Biochemist: The target is a bacterial RNA-binding S4 domain-containing protein, with this sequence: MKIDGEFIKLDSFLKAVNAVSSGGEAKIAIQDGFVIVNGETETRRGRKLRPGDTVEVRGGKRYGVE

The starting antibody Fv is: VH: QVQLVESGGGVVQPGRSLRLSCAASGFTFSKYGMHWVRQAPGKGLEWVAVIRYDGSKKYSVDSVKGRFTISRDNSKNTLFLQMNSLRAEDTAVYYCAKFTITGPHAHAMDVWGQGTTVTVSS VL: QSVLTQPPSVSAAPGQKVTISCSGSSSNPDFLVVSWYQQLPGTAPKLLIYDNSKRPSGIPDRFSGSKSGTSTTLGITGLQTGDEADYYCGTYEFRTRQFVFGGGTKLTVL

Predicted complex (target, then binder):
Amino acid sequence: MKIDGEFIKLDSFLKAVNAVSSGGEAKIAIQDGFVIVNGETETRRGRKLRPGDTVEVRGGKRYGVE
Amino acid sequence: QVQLVESGGGVVQPGRSLRLSCAASGFTFSKYGMHWVRQAPGKGLEWVAVIRYDGSKKYSVDSVKGRFTISRDNSKNTLFLQMNSLRAEDTAVYYCAKFTITGPHAHAMDVWGQGTTVTVSS
Amino acid sequence: QSVLTQPPSVSAAPGQKVTISCSGSSSNPDFLVVSWYQQLPGTAPKLLIYDNSKRPSGIPDRFSGSKSGTSTTLGITGLQTGDEADYYCGTYEFRTRQFVFGGGTKLTVL
């Protein structure tokens, strides 16, 4: 997914790629360990994602940040 | 070698209490969340409860809420299940199980104990 | 509350392939994260597959997992008589923060 700024927050990214339907759903999924950033479980919903980062939903789709 | 050993099962009358223990060894217990899972005679697996690695969050199946409490003592590498107001339908083999990976949340269960049997009958 | 549905039984001959389905009524298939467990007669369950498709160390590659939409599948190739067991799928429901197992599937190797 291409981003317009320097970074996008992880919870916003999950909404933007339609991995979740709401900010509340994004928060729960992240805090509950369902989201992997650059191969490691990420639990901070405000994690800053920059071009070159990868996001994976555990057992599901993998997304690149561009 | 990772090992989990349950104890504290027995035969009790309805309405009584039991406390199950699960002794852990061979891994850093305080880094892993834990589950309790039960299996009634001739039936499938039923998840009972989960506890976060630090004990800060606990969840349980609706049928045991208010009656069962999962807890842990990380200094003794021990998981507990306090079972109050026992009913005949609580009769089962009770297993403890370890999360597959470290972290704050419930994951798949990679190592299981051998189980301890709870029988609730009059 | 989500219910995971498995066929009650499957069977196949030694050397053949079998699949076991696991389907749920989960509202978001992107967060359907399934694990599979083997229970041999008289024993504790054993993890075969986690995160839909990953094998823990020591599980042979003839066991596989896959996901399509709200359905997941355990595949077993090169069936052996020692594979005769009960198989359970399980998933974590992040909205309720509860875990749930399917009803189990008895595999018979004929």

Structural biologist: Every structure and outcome we discuss is predicted, and none is measured.

Biochemist: The first round pairs heavy His105Asn with light Phe94Val, numbering each chain sequentially. The histidine rests against target Asp32 and hydrogen-bonds to it, while the phenylalanine meets target Glu25, Ile28 and Phe34. How does the variant compare in affinity with our template, the starting design?

Structural biologist: It is predicted to match it closely, so the template stays. Heavy Asn105 only grazes target Asp32, Gly33 and Arg58, and light Val94 sits against target Ile28, Ala29 and Phe34. Light Asp51 loses its packing with target Arg58. Valine may preserve enough hydrophobic contact, and the histidine's bond seems dispensable.

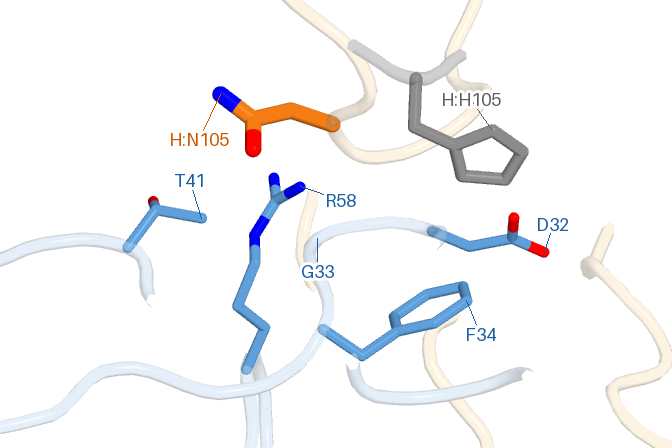
Heavy His105Asn, with the old side chain gray, the new one orange, and target residues including Asp32, Gly33 and Arg58 blue. In every panel, a dashed line is a polar contact in that particular model; the text goes by what most predictions agree on, which may be fewer bonds.

Biochemist: Light Asn52, in CDR-L2, hydrogen-bonds to the backbone of target Gly59. Does light Asn52Leu outperform the template at binding?

Structural biologist: No, they are predicted to perform alike, and the edit is dropped. Leucine's side chain cannot make that bond, but its placement is uncertain, so I cannot say whether anything compensates.

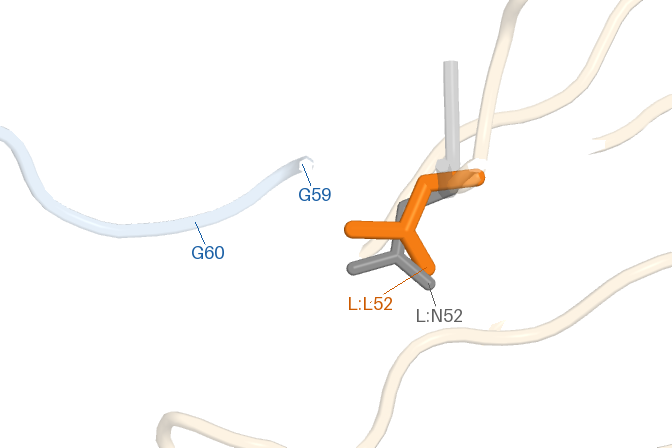
Light Asn52Leu beside target Gly59 and Gly60.

Biochemist: Next come heavy Thr100Gly and His105Arg in CDR-H3. The threonine has no stable target contact, and the histidine bonds to target Asp32. What happens to predicted affinity?

Structural biologist: It holds steady, and neither edit is kept. Heavy Arg105 lies along target Gly33, Thr41 and Thr43. Heavy His107 leaves target Arg58 to touch Gly33 and bond to the Asp32 backbone, while light Asp30 reaches target Lys61. The gains and losses may cancel.

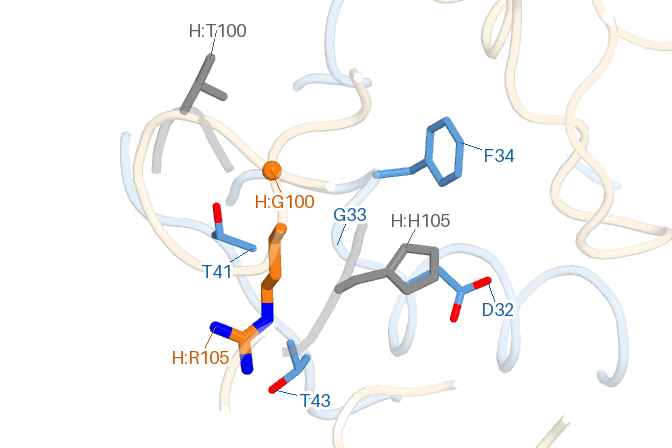
Heavy Thr100Gly and His105Arg with target Asp32, Gly33, Thr41 and Thr43.

Biochemist: Neither heavy Arg52 in CDR-H2 nor heavy Phe99 in CDR-H3 touches the target consistently. Does combining Arg52Trp and Phe99Trp outperform the template?

Structural biologist: Yes, predicted binding improves, and this becomes the template. Heavy Trp52 just brushes target Asp32, heavy Trp99 makes no lasting contact, and light Phe94 adds contact with target Ala29. The large rings might brace the binding loops, but the contacts explain little, and neither edit can be credited alone.

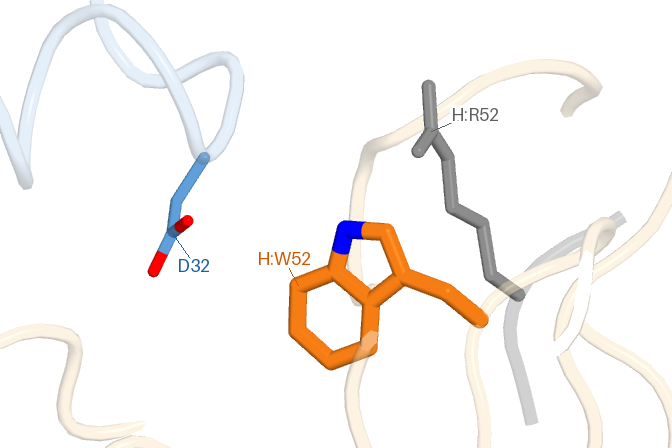
Heavy Arg52Trp near target Asp32.

Biochemist: Now take light Phe31Tyr with light Arg97Asn. The phenylalanine nestles among target Val20, Ala29, Phe34 and Val57. The arginine hydrogen-bonds to target Gln31 and lies against Asp32, forming a salt bridge. How does this variant compare?

Structural biologist: Its predicted affinity falls far short of the template's, so it is discarded. Neither new residue can be placed reliably. A hydroxyl may be costly in that hydrophobic patch, and asparagine lacks arginine's charge and reach, but either edit or both could be responsible.

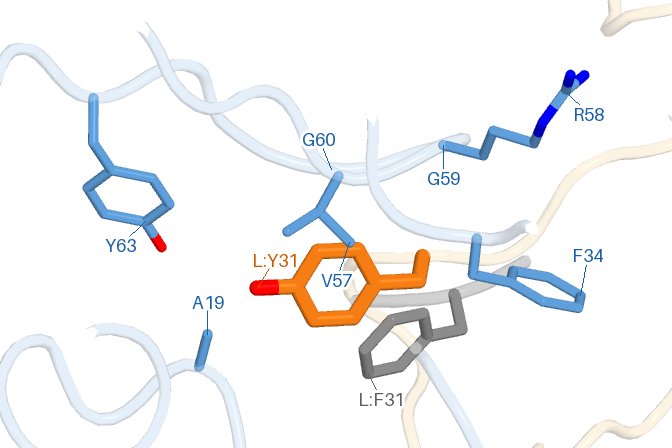
Light Phe31Tyr, with the variant laid onto the earlier design's pose, near target Ala19, Phe34, Val57 and Tyr63.

Biochemist: Light Tyr92, in CDR-L3, leans on target Asp32 and Phe34 and hydrogen-bonds to the aspartate. Does light Tyr92Ile outperform the template?

Structural biologist: No, it is predicted to underperform, so tyrosine stays. The new geometry is uncertain, but isoleucine has neither a hydroxyl for the carboxylate nor an aromatic ring for target Phe34, which plausibly explains the loss.

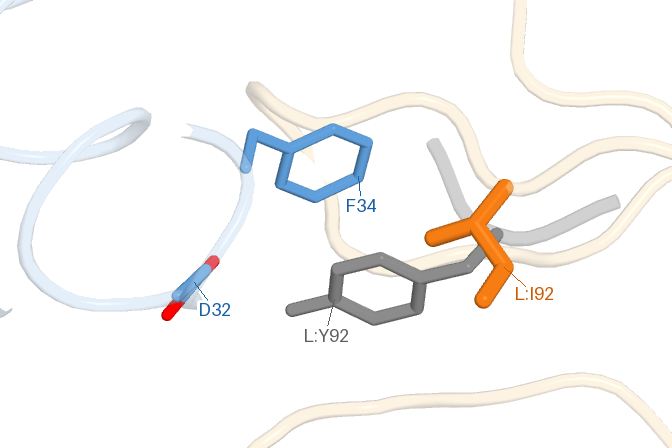
Light Tyr92Ile with target Asp32 and Phe34.

Biochemist: Light Asp30, in CDR-L1, only skims target Ala19, Val57, Arg58 and Gly60. Describe the change in predicted affinity from light Asp30Lys.

Structural biologist: It holds steady, and the template stands. The lysine bonds to the backbone of target Asn18 and lies against Ala19 and Val20. However, light Arg95 loses its salt bridge with target Glu25, perhaps offsetting the gain.

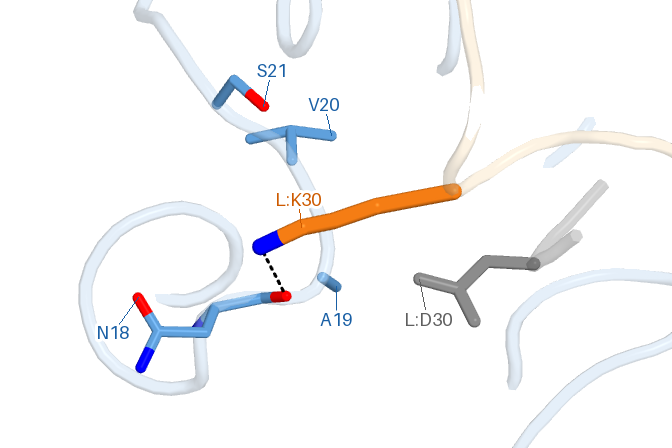
Light Asp30Lys beside target Asn18, Ala19, Val20 and Ser21.

Biochemist: Light Phe31Met replaces the ring lying among target Val20, Ala29, Phe34 and Val57. How does its affinity compare with the template's?

Structural biologist: The predictions match closely, so phenylalanine remains. Methionine keeps target Ala29, Phe34 and Val57 but not Val20, and heavy His107 gains a bond to the target Gly33 backbone. A flexible hydrophobic side chain apparently serves this patch about as well as a ring.

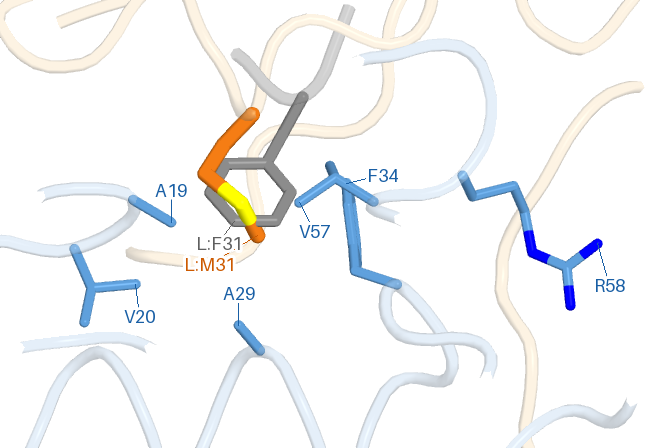
Light Phe31Met among target Val20, Ala29, Phe34 and Val57.

Biochemist: This round combines light Phe94Tyr and Arg97Phe. The old phenylalanine contacts target Glu25, Ile28, Ala29 and Phe34, and the arginine engages target Gln31 and Asp32. Does the pair outperform the template?

Structural biologist: No, predicted binding is much weaker, and both edits are dropped. Their positions are uncertain. Phenylalanine cannot replace the salt bridge, and tyrosine's hydroxyl may suit the largely nonpolar helix face poorly. Both variants lacking light Arg97 fare badly, which suggests it matters, though neither isolates it.

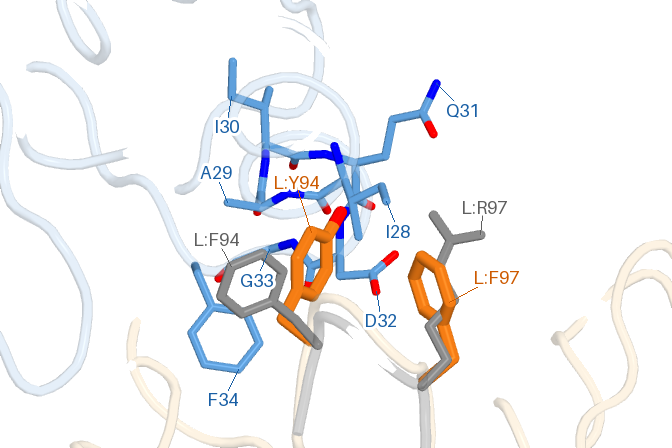
Light Phe94Tyr and Arg97Phe, with the variant laid onto the earlier design's pose, near target Ile28, Gln31, Asp32 and Phe34.

Biochemist: Now heavy His107Asp accompanies light Phe31Met. The histidine only grazes target Arg58 in this template, and the phenylalanine occupies its hydrophobic patch. How does predicted affinity change?

Structural biologist: It stays about level, so neither is adopted. Heavy Asp107 forms a salt bridge with target Arg58, as does heavy Lys57 with target Asp32, and light Arg97 reaches target Ile28. Light Met31 retains only target Phe34 and Val57. The cost of stripping water from the charges may absorb what their pairing gains.

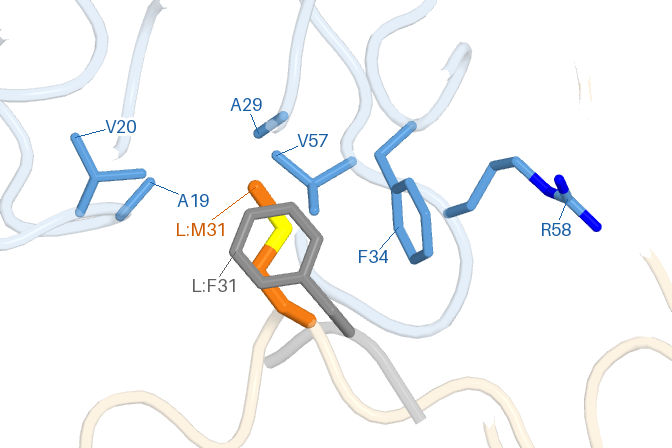
Light Phe31Met with target Val20, Ala29, Phe34 and Val57.

Biochemist: Heavy Thr100Ser removes a methyl group from a residue with no persistent target contact. How does it compare with the template?

Structural biologist: It comes out ahead in predicted affinity and becomes the template. Serine makes no stable contact either, but heavy Ile101 and light Phe94 now meet target Asp32, and heavy Thr102 meets target Thr41. Heavy His105 lets go of target Gly33 and Thr41. I infer that CDR-H3 settles differently. Smaller size alone may not explain it, since glycine here, alongside heavy His105Arg, brings no gain.

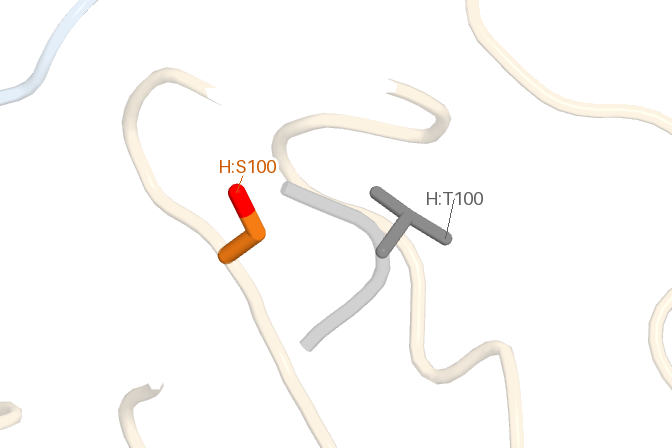
Heavy Thr100Ser, with the old binder laid onto the new pose and no target residue close enough to draw.

Biochemist: Light Pro56, in CDR-L2, has no regular contact with the target. Does light Pro56Leu outperform the template?

Structural biologist: No, their predicted binding is alike, and proline stays. Leucine also finds no partner, probably because it is too far away.

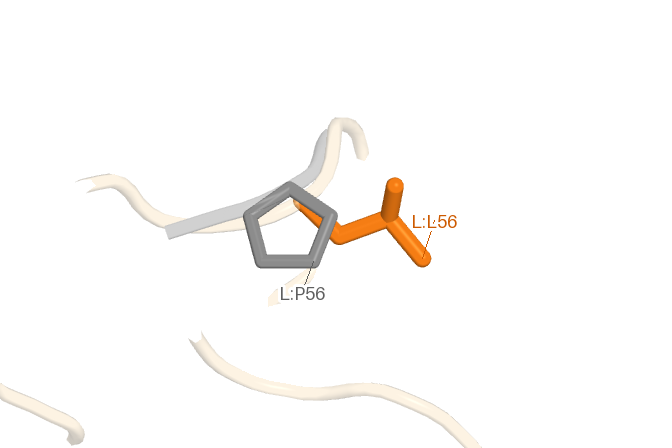
Light Pro56Leu, with no target residue near enough to show.

Biochemist: Heavy Ala106, in CDR-H3, just brushes target Arg58. Describe the change in predicted affinity from heavy Ala106Gln.

Structural biologist: It rises, and the edit joins the template. Glutamine lies against target Arg58 and hydrogen-bonds to both that residue and the Gly33 backbone. Light Asp30 gains contact with target Gly60, while heavy Thr102 loses its packing with target Thr41. The longer side chain, whose amide can both donate and accept hydrogen bonds, probably bridges groups that alanine cannot reach.

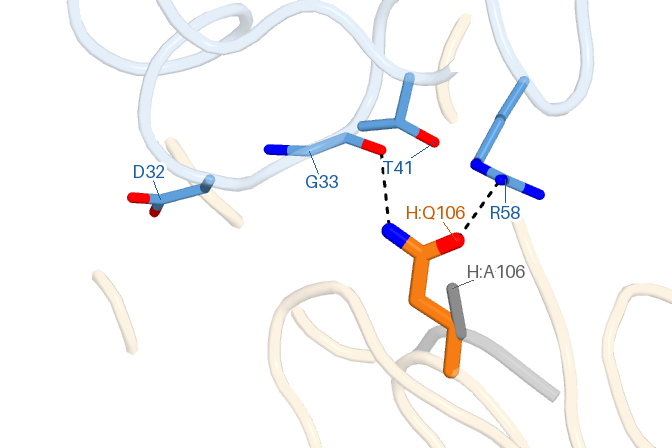
Heavy Ala106Gln with target Asp32, Gly33, Thr41 and Arg58.

Biochemist: Heavy Thr102 now only skims target Gly33, Thr41 and Thr43. How does heavy Thr102Gly compare with the template?

Structural biologist: It falls short in predicted affinity and is set aside. Glycine has no lasting contact, and heavy Gln106 loses its hydrogen bonds to target Gly33 and Arg58. Added flexibility may unsettle the loop that positions the glutamine.

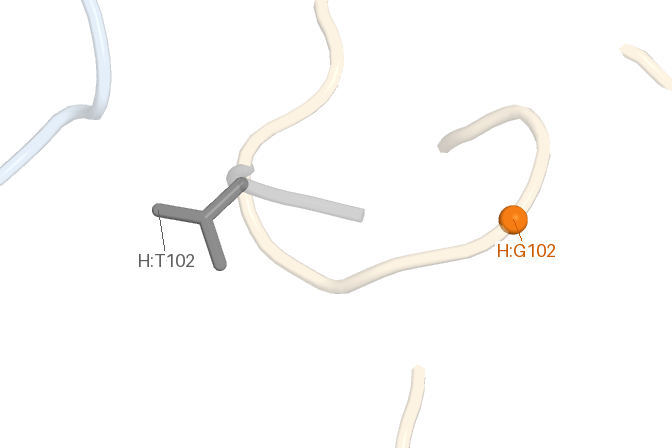
Heavy Thr102Gly, with the old binder laid onto the new pose and no target residue within drawing range.

Biochemist: Heavy Ile101 rests against target Asp32. Does heavy Ile101Thr outperform the template?

Structural biologist: No, it is predicted to bind far more weakly, so isoleucine stays. Threonine loses that contact, and heavy Gln106 loses its bond to the target Gly33 backbone. Isoleucine's nonpolar bulk may both fill space at the interface and support the loop.

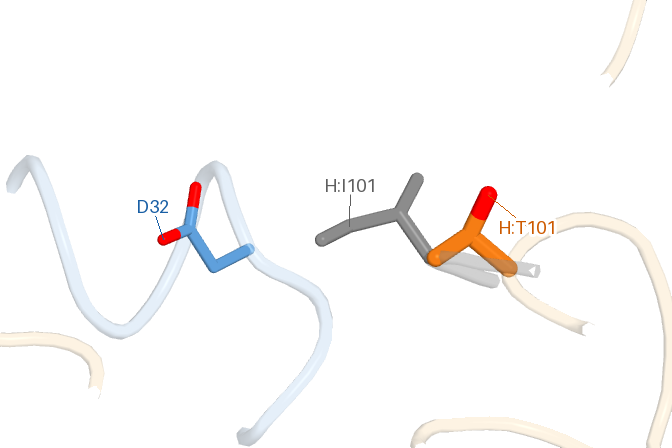
Heavy Ile101Thr near target Asp32.

Biochemist: Heavy His107 now bonds to the backbone of target Asp32 and lies against Phe34. What does heavy His107Asn do to predicted affinity?

Structural biologist: It falls sharply, and histidine is retained. Asparagine makes only glancing contact with those residues, suggesting that the ring supplies both packing and a well-placed hydrogen bond. Aspartate is tolerated here alongside light Phe31Met, but in an earlier template where the histidine is hardly engaged, so the requirement seems to depend on the loop's arrangement.

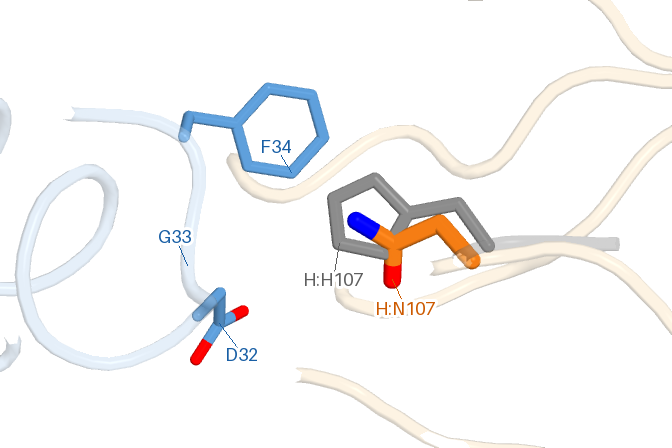
Heavy His107Asn beside target Asp32, Gly33 and Phe34.

Biochemist: Which design is best overall?

Structural biologist: The one carrying heavy Arg52Trp, Phe99Trp, Thr100Ser and Ala106Gln. It is predicted to bind far better than the start, and its interface is modelled with confidence. Its sequence is: VH: QVQLVESGGGVVQPGRSLRLSCAASGFTFSKYGMHWVRQAPGKGLEWVAVIWYDGSKKYSVDSVKGRFTISRDNSKNTLFLQMNSLRAEDTAVYYCAKWSITGPHQHAMDVWGQGTTVTVSS VL: QSVLTQPPSVSAAPGQKVTISCSGSSSNPDFLVVSWYQQLPGTAPKLLIYDNSKRPSGIPDRFSGSKSGTSTTLGITGLQTGDEADYYCGTYEFRTRQFVFGGGTKLTVL

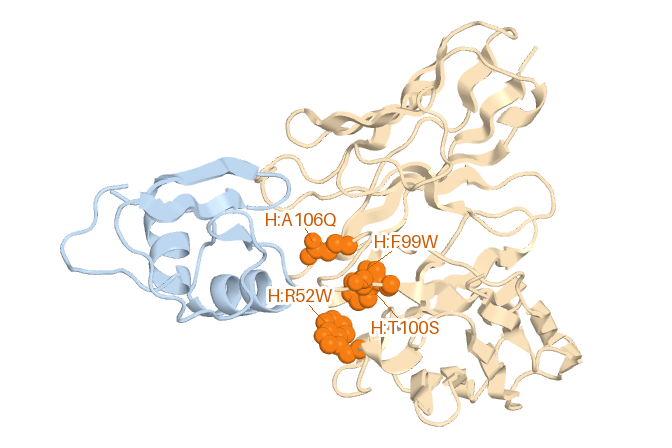
The whole final complex, with the target pale blue, the binder pale orange and side chains that differ from the start as orange spheres.

Biochemist: What does this target want from a binder?

Structural biologist: The predictions favor hydrophobic cover around target Phe34, with polar partners for Asp32 and Arg58. Light Phe31, Val33 and Phe94 supply the cover, with methionine tolerated at light 31 and, in a paired edit, valine at light 94. Target Asp32 suits an aromatic hydrogen-bond donor at light 92, a positive charge at light 97, nonpolar bulk at heavy 101 and histidine at heavy 107. Glutamine at heavy 106 links target Gly33 and Arg58, while light Asp51 and Arg95 pair with target Arg58 and Glu25, respectively.

Behind those contacts, the predictions favor serine at heavy 100 and the tryptophan pair at heavy 52 and 99. They disfavor glycine at heavy 102, threonine at heavy 101, asparagine at heavy 107 and isoleucine at light 92, as well as losing light Arg97 while putting tyrosine at light 31 or 94.